Designing a minibinder against a YceI family protein

A methionine in a loop of the target, a YceI family protein from the Telluria group, lies against several helices of the starting 79-residue minibinder. All structures and shifts in binding described here are computed, and none has been checked by experiment.

Target sequence: MLQIDSARSLIAVTVRRGGVLARLGHDHVVAAHAISGTVWPARNRADLQFRLDELTVDKADLRKVAGLDTQPSADAIAGTRHNMLTKVLDAERFPIVSIHAERGADGQPLQVAITLHGVTRTLAIPVVLREENGVINVTGTVNLKQTDFGLTPFSVMGGAMAVQDQMALRFDISAH

Starting binder: GDYDAEAFLWALKPDLTREEVVELIDFLLRALRRMERDGDDSEESRRERREMRAYLRAIFRHFGEEDPELVRRFADEDF

Computed backbone of the complex, before any changes:
Amino acid sequence: MLQIDSARSLIAVTVRRGGVLARLGHDHVVAAHAISGTVWPARNRADLQFRLDELTVDKADLRKVAGLDTQPSADAIAGTRHNMLTKVLDAERFPIVSIHAERGADGQPLQVAITLHGVTRTLAIPVVLREENGVINVTGTVNLKQTDFGLTPFSVMGGAMAVQDQMALRFDISAH
Amino acid sequence: GDYDAEAFLWALKPDLTREEVVELIDFLLRALRRMERDGDDSEESRRERREMRAYLRAIFRHFGEEDPELVRRFADEDF
């Protein structure tokens, strides 16, 4: 069995602004870096987890990769993080995201069960899987909806400024 | 403190122009004046008006110290 290499692993989530005053708001990138877990290659299984309070918000390099060409101030980042953890994710009550992945006989797509906000959703995620020198690497993208996990996307002014429901995930996960 | 008003400010992009701030203030003022004109005395309606006033005050606290023209432009408004 292999362990997740958190130093070489990333899950990045891009969310887009919405509402009639969306132009006054901001898109965001949220990322999990401190990902832990175990991969059992012989069983075609993996279990991953990360804490919501260890997510980063709007790191400049990740914003650039996502094509977002502005940078929020440090105060705005801290506020976005607070809103995300307290008003959207309820991270005090549901602090952990858990991911259970299974690989079928043909190796694609992965069957992935994601538990977020106490709600589990299972989906088929196409991935690029590489295995070399005892290292497994998995990359891909997937779109999720906040409402599928019982979340209400952040909004103010009755929805005039809001975050869209879609979460665009990009992941790059390594295990050794 | 009043975290809901701070949460609103943090949703704003960092490089708002004066005209974008004016647009935001105008939007909030129009909404507040409509609520005042249509006004019932329900707790829900009173809470909505209080929230709009809190947003307006937060905007002026945040932007007004560095932009006196913004303050002068809305000097006759009461909220």

That methionine is the target's Met157. Each step makes substitutions in the binder and is compared with the baseline, the best design up to that point.

What happens when proline 14 goes to tyrosine and tyrosine 55 to valine?

Prediction: The variant underperforms in silico and is dropped. In the baseline, Pro14 rests on target His26 and Tyr55 on target Met157. The variant cannot be placed reliably, so its contacts offer no explanation.

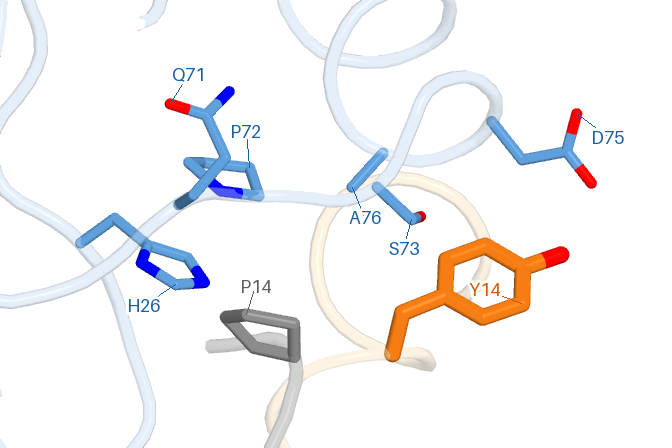
Proline 14 to tyrosine near target His26 and Asp75, with the old side chain gray, the new one orange and target residues blue. Only one of the repeated predictions is pictured each time, with dashes for its possible hydrogen bonds; only those that persist from model to model count as bonds in the text.

What does changing phenylalanine 8 to leucine do?

Prediction: Computed binding is much stronger, and this becomes the baseline. Phe8 touches target Val156 and Met157, whereas leucine touches Met157 and Met161, and binder Leu12 gains contact with target Leu24. A smaller, branched side chain may fit better between the methionines.

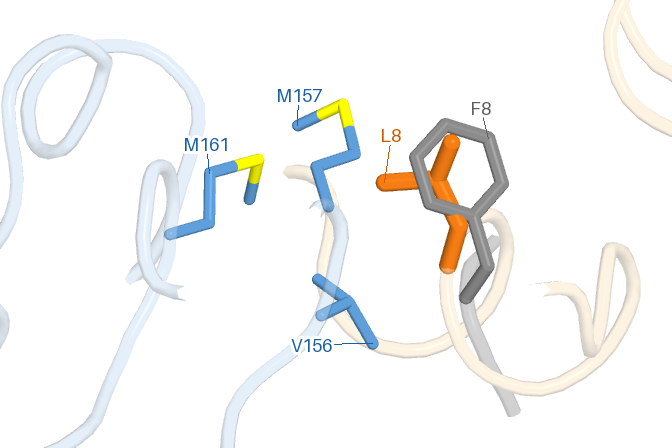
Phenylalanine 8 to leucine, with target Val156, Met157 and Met161.

How does the binder take aspartate 4 to alanine with methionine 52 to tyrosine?

Prediction: It outperforms in silico, and both substitutions stay. Met52 has no lasting target contact, but tyrosine lies against Met157 and hydrogen-bonds to its backbone. Position 4 loses its salt bridge to target Lys87, while binder Tyr3 now touches that lysine and hydrogen-bonds to target Asn83. Binder Leu12 leaves target Leu24. Either substitution could be responsible for the gain.

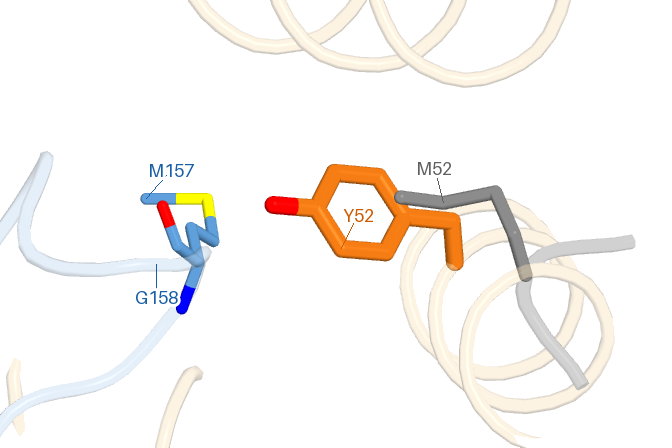
Methionine 52 to tyrosine, with target Met157 and Gly158.

What follows from glutamate 23 to phenylalanine and tyrosine 52 to phenylalanine?

Prediction: Modelled binding is far weaker, so the baseline stands. The new rings keep the contacts with target Leu21 and Met157, respectively. However, position 23 loses its salt bridge to target Arg23, and position 52, lacking a hydroxyl, loses its bond to the Met157 backbone. Either polar loss may matter.

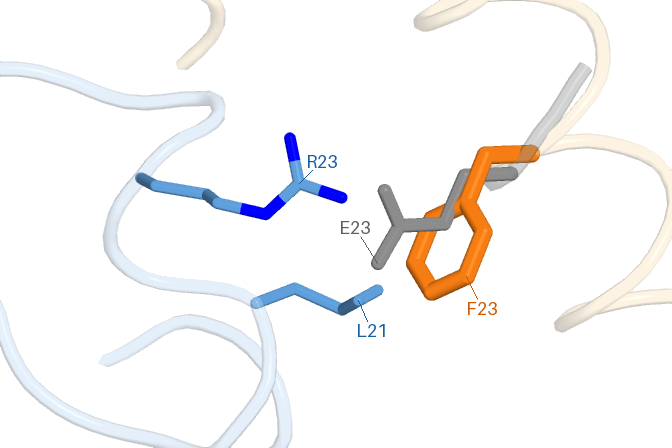
Glutamate 23 to phenylalanine, with target Leu21 and Arg23.

What comes of lysine 13 to tryptophan?

Prediction: This step underperforms badly in silico and is discarded. Lys13, in a binder loop, hydrogen-bonds to the backbone of target Arg23, pairs backbone to backbone with target Leu24 and touches Gly25. Tryptophan holds no steady contact, and the binder shifts. Its Asp15 finds target His26 and Ser73, but its Tyr3, Leu8 and Leu12 lose interactions. The bulky ring probably cannot sit where the slender lysine does.

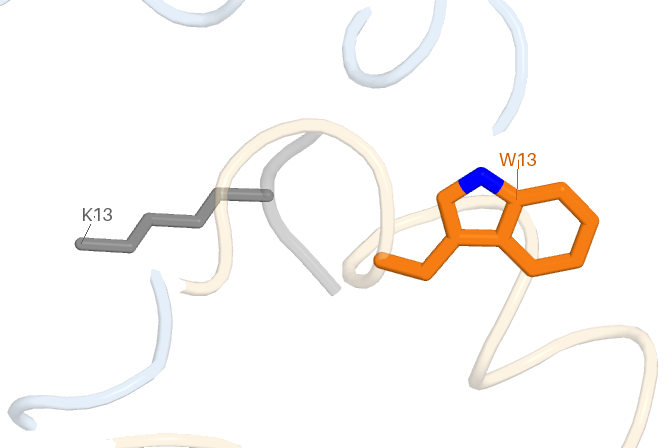
Lysine 13 to tryptophan, with the old binder laid onto the new pose and no target residue close enough to draw.

How does alanine 11 to methionine fare?

Prediction: Stronger computed binding makes this the baseline. Alanine, in the binder's first helix, only grazes the target. Methionine reaches target Phe154, Val156, Met161 and Ala162, suggesting that a long, flexible side chain fills a hydrophobic space there.

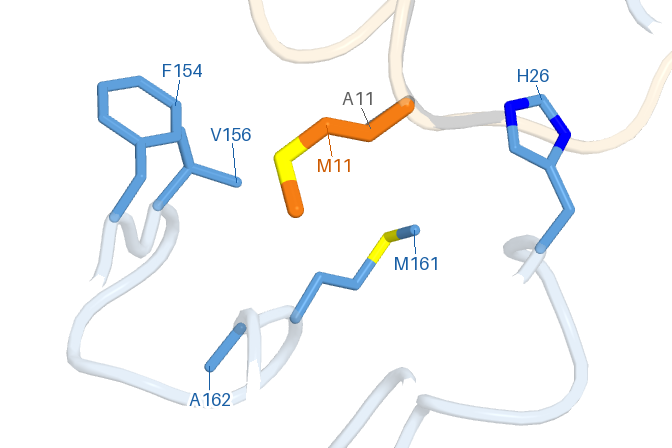
Alanine 11 to methionine, with target Phe154, Val156, Met161 and Ala162.

What is the effect of glutamate 20 to threonine?

Prediction: The design falls far behind in silico and is not kept. Both residues touch target Leu24, but with threonine, binder Leu16 loses its own contact with that leucine. A short side chain branching near the backbone may disturb the helix or nearby packing.

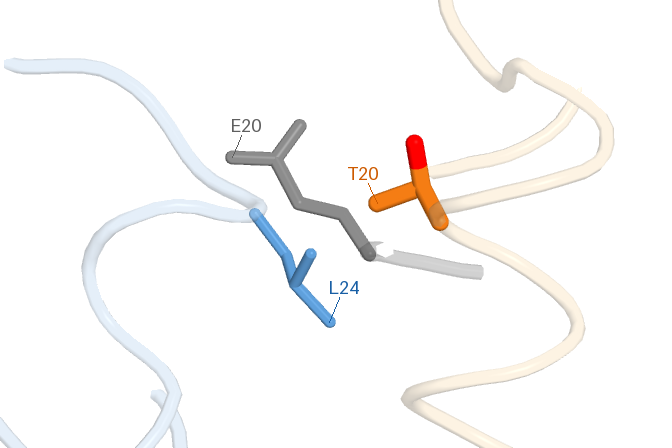
Glutamate 20 to threonine, with target Leu24.

What about glutamate 44 to arginine?

Prediction: Modelled binding is essentially unchanged, and the baseline remains. Neither side chain, on the binder's third helix, has steady contact with the target, which probably explains why reversing the charge matters little.

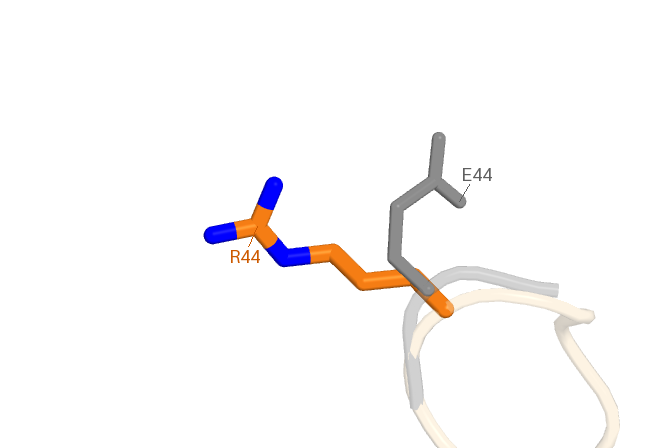
Glutamate 44 to arginine, with no target residue close enough to draw.

Where does tyrosine 3 to glutamate lead?

Prediction: It leads to much weaker computed binding and is set aside. Tyr3 lies against Asn83 and Lys87 on a target helix and hydrogen-bonds to Asn83. Glutamate merely brushes Lys87, so its opposite charge seems a poor replacement for the ring and hydroxyl.

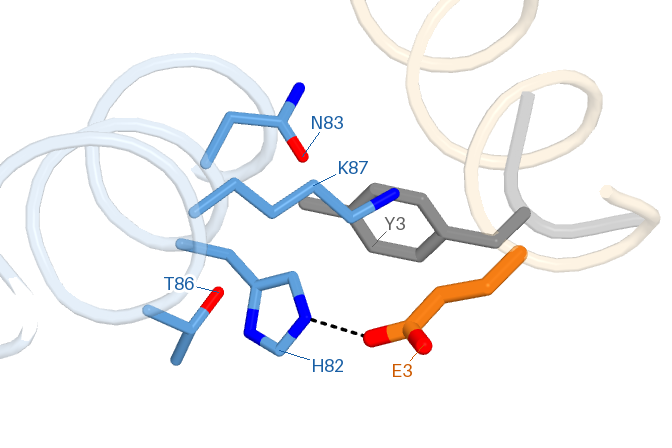
Tyrosine 3 to glutamate, with target His82, Asn83 and Lys87.

How do phenylalanine 27 to tyrosine and arginine 73 to glutamine perform together?

Prediction: The pair outperforms in silico and enters the baseline. Tyrosine keeps the ring's contacts with target Val20, Leu21 and Ala160 and adds Met157, while binder Trp10 gains a backbone hydrogen bond to target His26. Position 73 has no steady target contact either way, making Tyr27 the likelier contributor, though it is not tested alone.

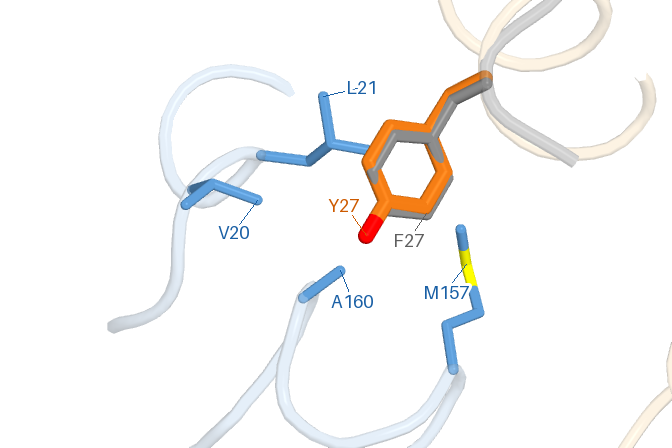
Phenylalanine 27 to tyrosine, with target Val20, Leu21, Met157 and Ala160.

What results from leucine 24 to arginine?

Prediction: Computed binding weakens sharply, and the substitution is rejected. The binder's Leu24 sits against the target's Leu24 and Met157. With arginine, no dependable pose emerges, plausibly because a charge is costly to bury among these oily side chains.

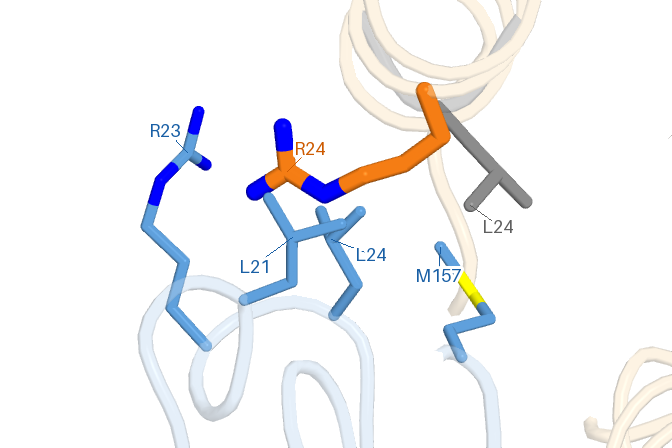
Leucine 24 to arginine, with the variant laid onto the earlier pose beside target Leu24 and Met157.

What if leucine 12 goes to serine and tyrosine 52 to leucine?

Prediction: The variant underperforms heavily in silico, leaving the baseline in place. Leu12 touches target Met161, and Tyr52 both touches Met157 and bonds to its backbone. Serine offers little hydrophobic surface and leucine has no hydroxyl, but the new pose is too uncertain to show which matters.

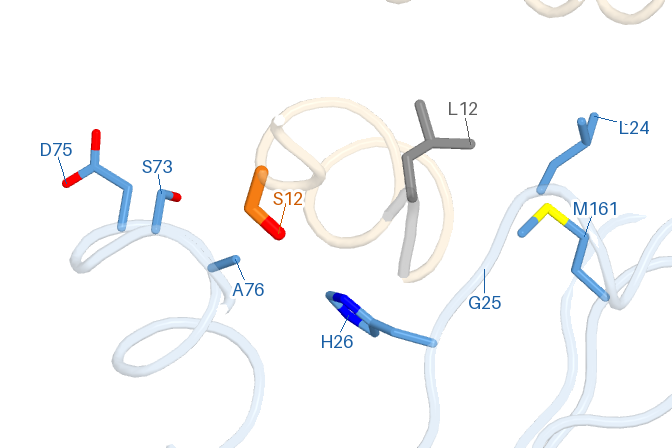
Leucine 12 to serine, with the variant laid onto the earlier pose beside target His26 and Met161.

What happens with methionine 11 to alanine and leucine 16 to proline?

Prediction: Modelled binding is far weaker, and neither is adopted. Alanine gives up the close fit against target Phe154, Val156, Met161 and Ala162, and proline loses Leu16's contact with target Leu24. Binder Tyr3, Leu8 and Trp10 also shed contacts, although Glu23 gains one with target Leu21. The earlier step at position 11 suggests that alanine explains some of the drop.

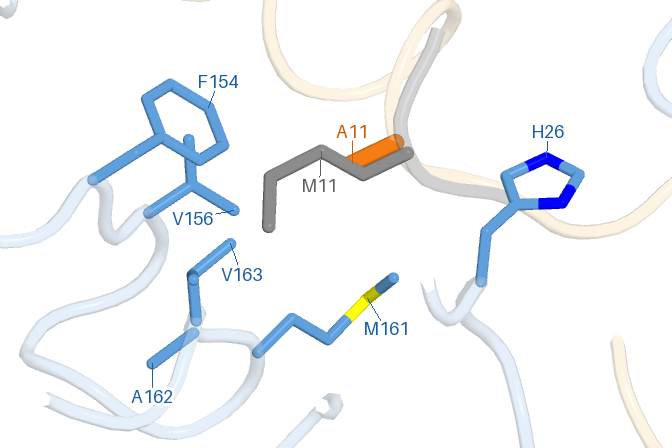
Methionine 11 to alanine, with target Phe154, Val156, Met161 and Ala162.

How does glutamate 51 to aspartate compare?

Prediction: It runs about level in silico, and the baseline keeps glutamate. The side chain shortens but retains its charge, and neither version holds on to the target.

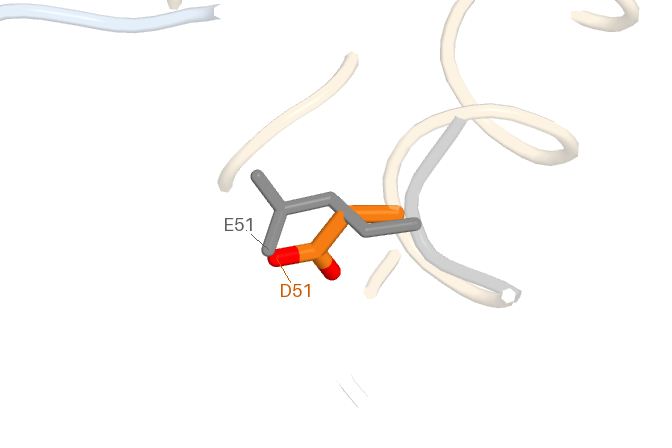
Glutamate 51 to aspartate, with no target residue close enough to draw.

What does tyrosine 3 to glutamate do in the present baseline?

Prediction: Computed binding is weaker, so tyrosine stays. This time glutamate forms a salt bridge with target Lys87, but it lacks tyrosine's contacts with His82 and Asn83, including the hydrogen bond. The charge pair apparently does not make up for them.

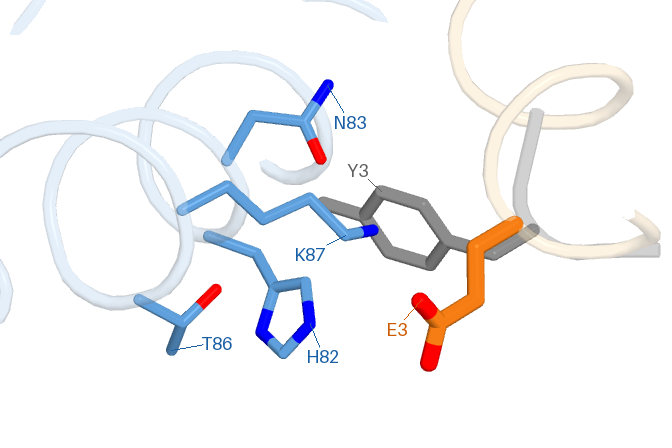
Tyrosine 3 to glutamate, with target His82, Asn83 and Lys87.

What comes of tyrosine 3 to glutamine with leucine 28 to tyrosine?

Prediction: This design underperforms by a wide margin in silico and is dropped. Glutamine only skims target Lys87, losing His82 and Asn83. Tyr28 touches target Met157 as leucine does, but binder Tyr27 loses that contact and Tyr52 loses its hydrogen bond there. Crowding around Met157 may add to the loss of the ring at position 3.

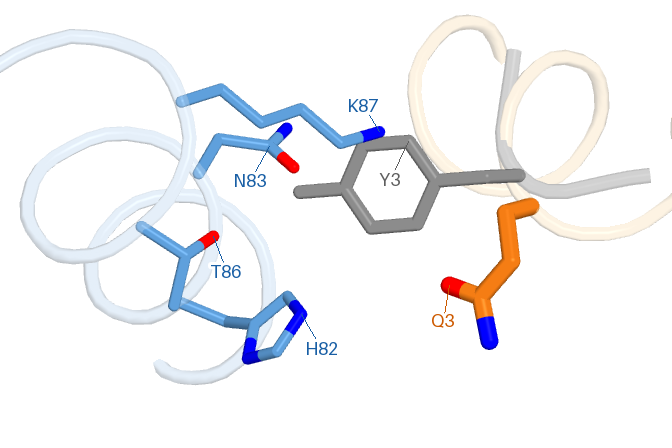
Tyrosine 3 to glutamine, with target His82, Asn83 and Lys87.

How do glutamate 48 to leucine and phenylalanine 60 to leucine fare?

Prediction: Modelled binding hardly moves, and neither is carried forward. Both positions lie on the binder's third helix, without steady target contact before or after.

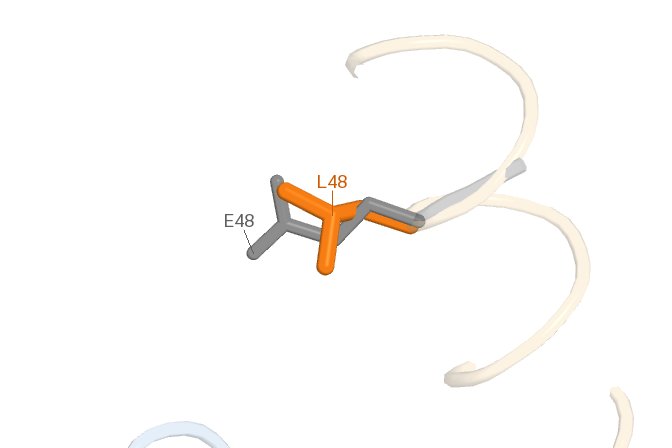
Glutamate 48 to leucine, with no target residue close enough to draw.

The best design overall carries aspartate 4 to alanine, phenylalanine 8 to leucine, alanine 11 to methionine, phenylalanine 27 to tyrosine, methionine 52 to tyrosine and arginine 73 to glutamine. It far outperforms the starting binder in silico, and its interface is modelled with confidence.

Final binder: GDYAAEALLWMLKPDLTREEVVELIDYLLRALRRMERDGDDSEESRRERREYRAYLRAIFRHFGEEDPELVRQFADEDF

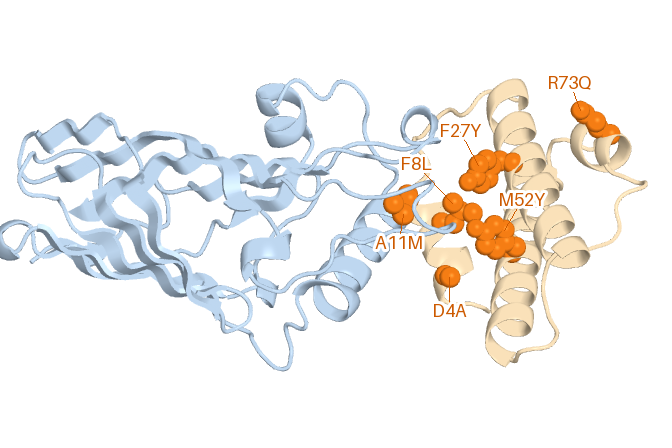
The whole final complex, with the target pale blue, the binder pale orange and side chains that differ from the start as orange spheres.

For this target, the predictions favor hydrophobic cover for the loop from Phe154 to Ala162. Binder leucines at 8, 24 and 28 and tyrosines at 27, 52 and 55 surround target Met157, with Tyr52 and Tyr55 also hydrogen-bonding to its backbone. A long nonpolar side chain at binder position 11 fills the neighboring space, and Leu12 covers target Met161. Of these choices, only Leu8 and Met11 have gains shown by single substitutions, and Leu24 is supported by the loss when it alone is replaced.

Elsewhere, the predictions favor binder Tyr3 against target His82, Asn83 and Lys87, Lys13 along the backbone of target Arg23 and Leu24, and Glu20 against that leucine. Binder Glu23 pairs with target Arg23, though its value is not isolated. They argue against arginine at binder position 24, tryptophan at 13, threonine at 20 and glutamate at 3, while the substitutions tried at 44, 48, 51 and 60 make little difference.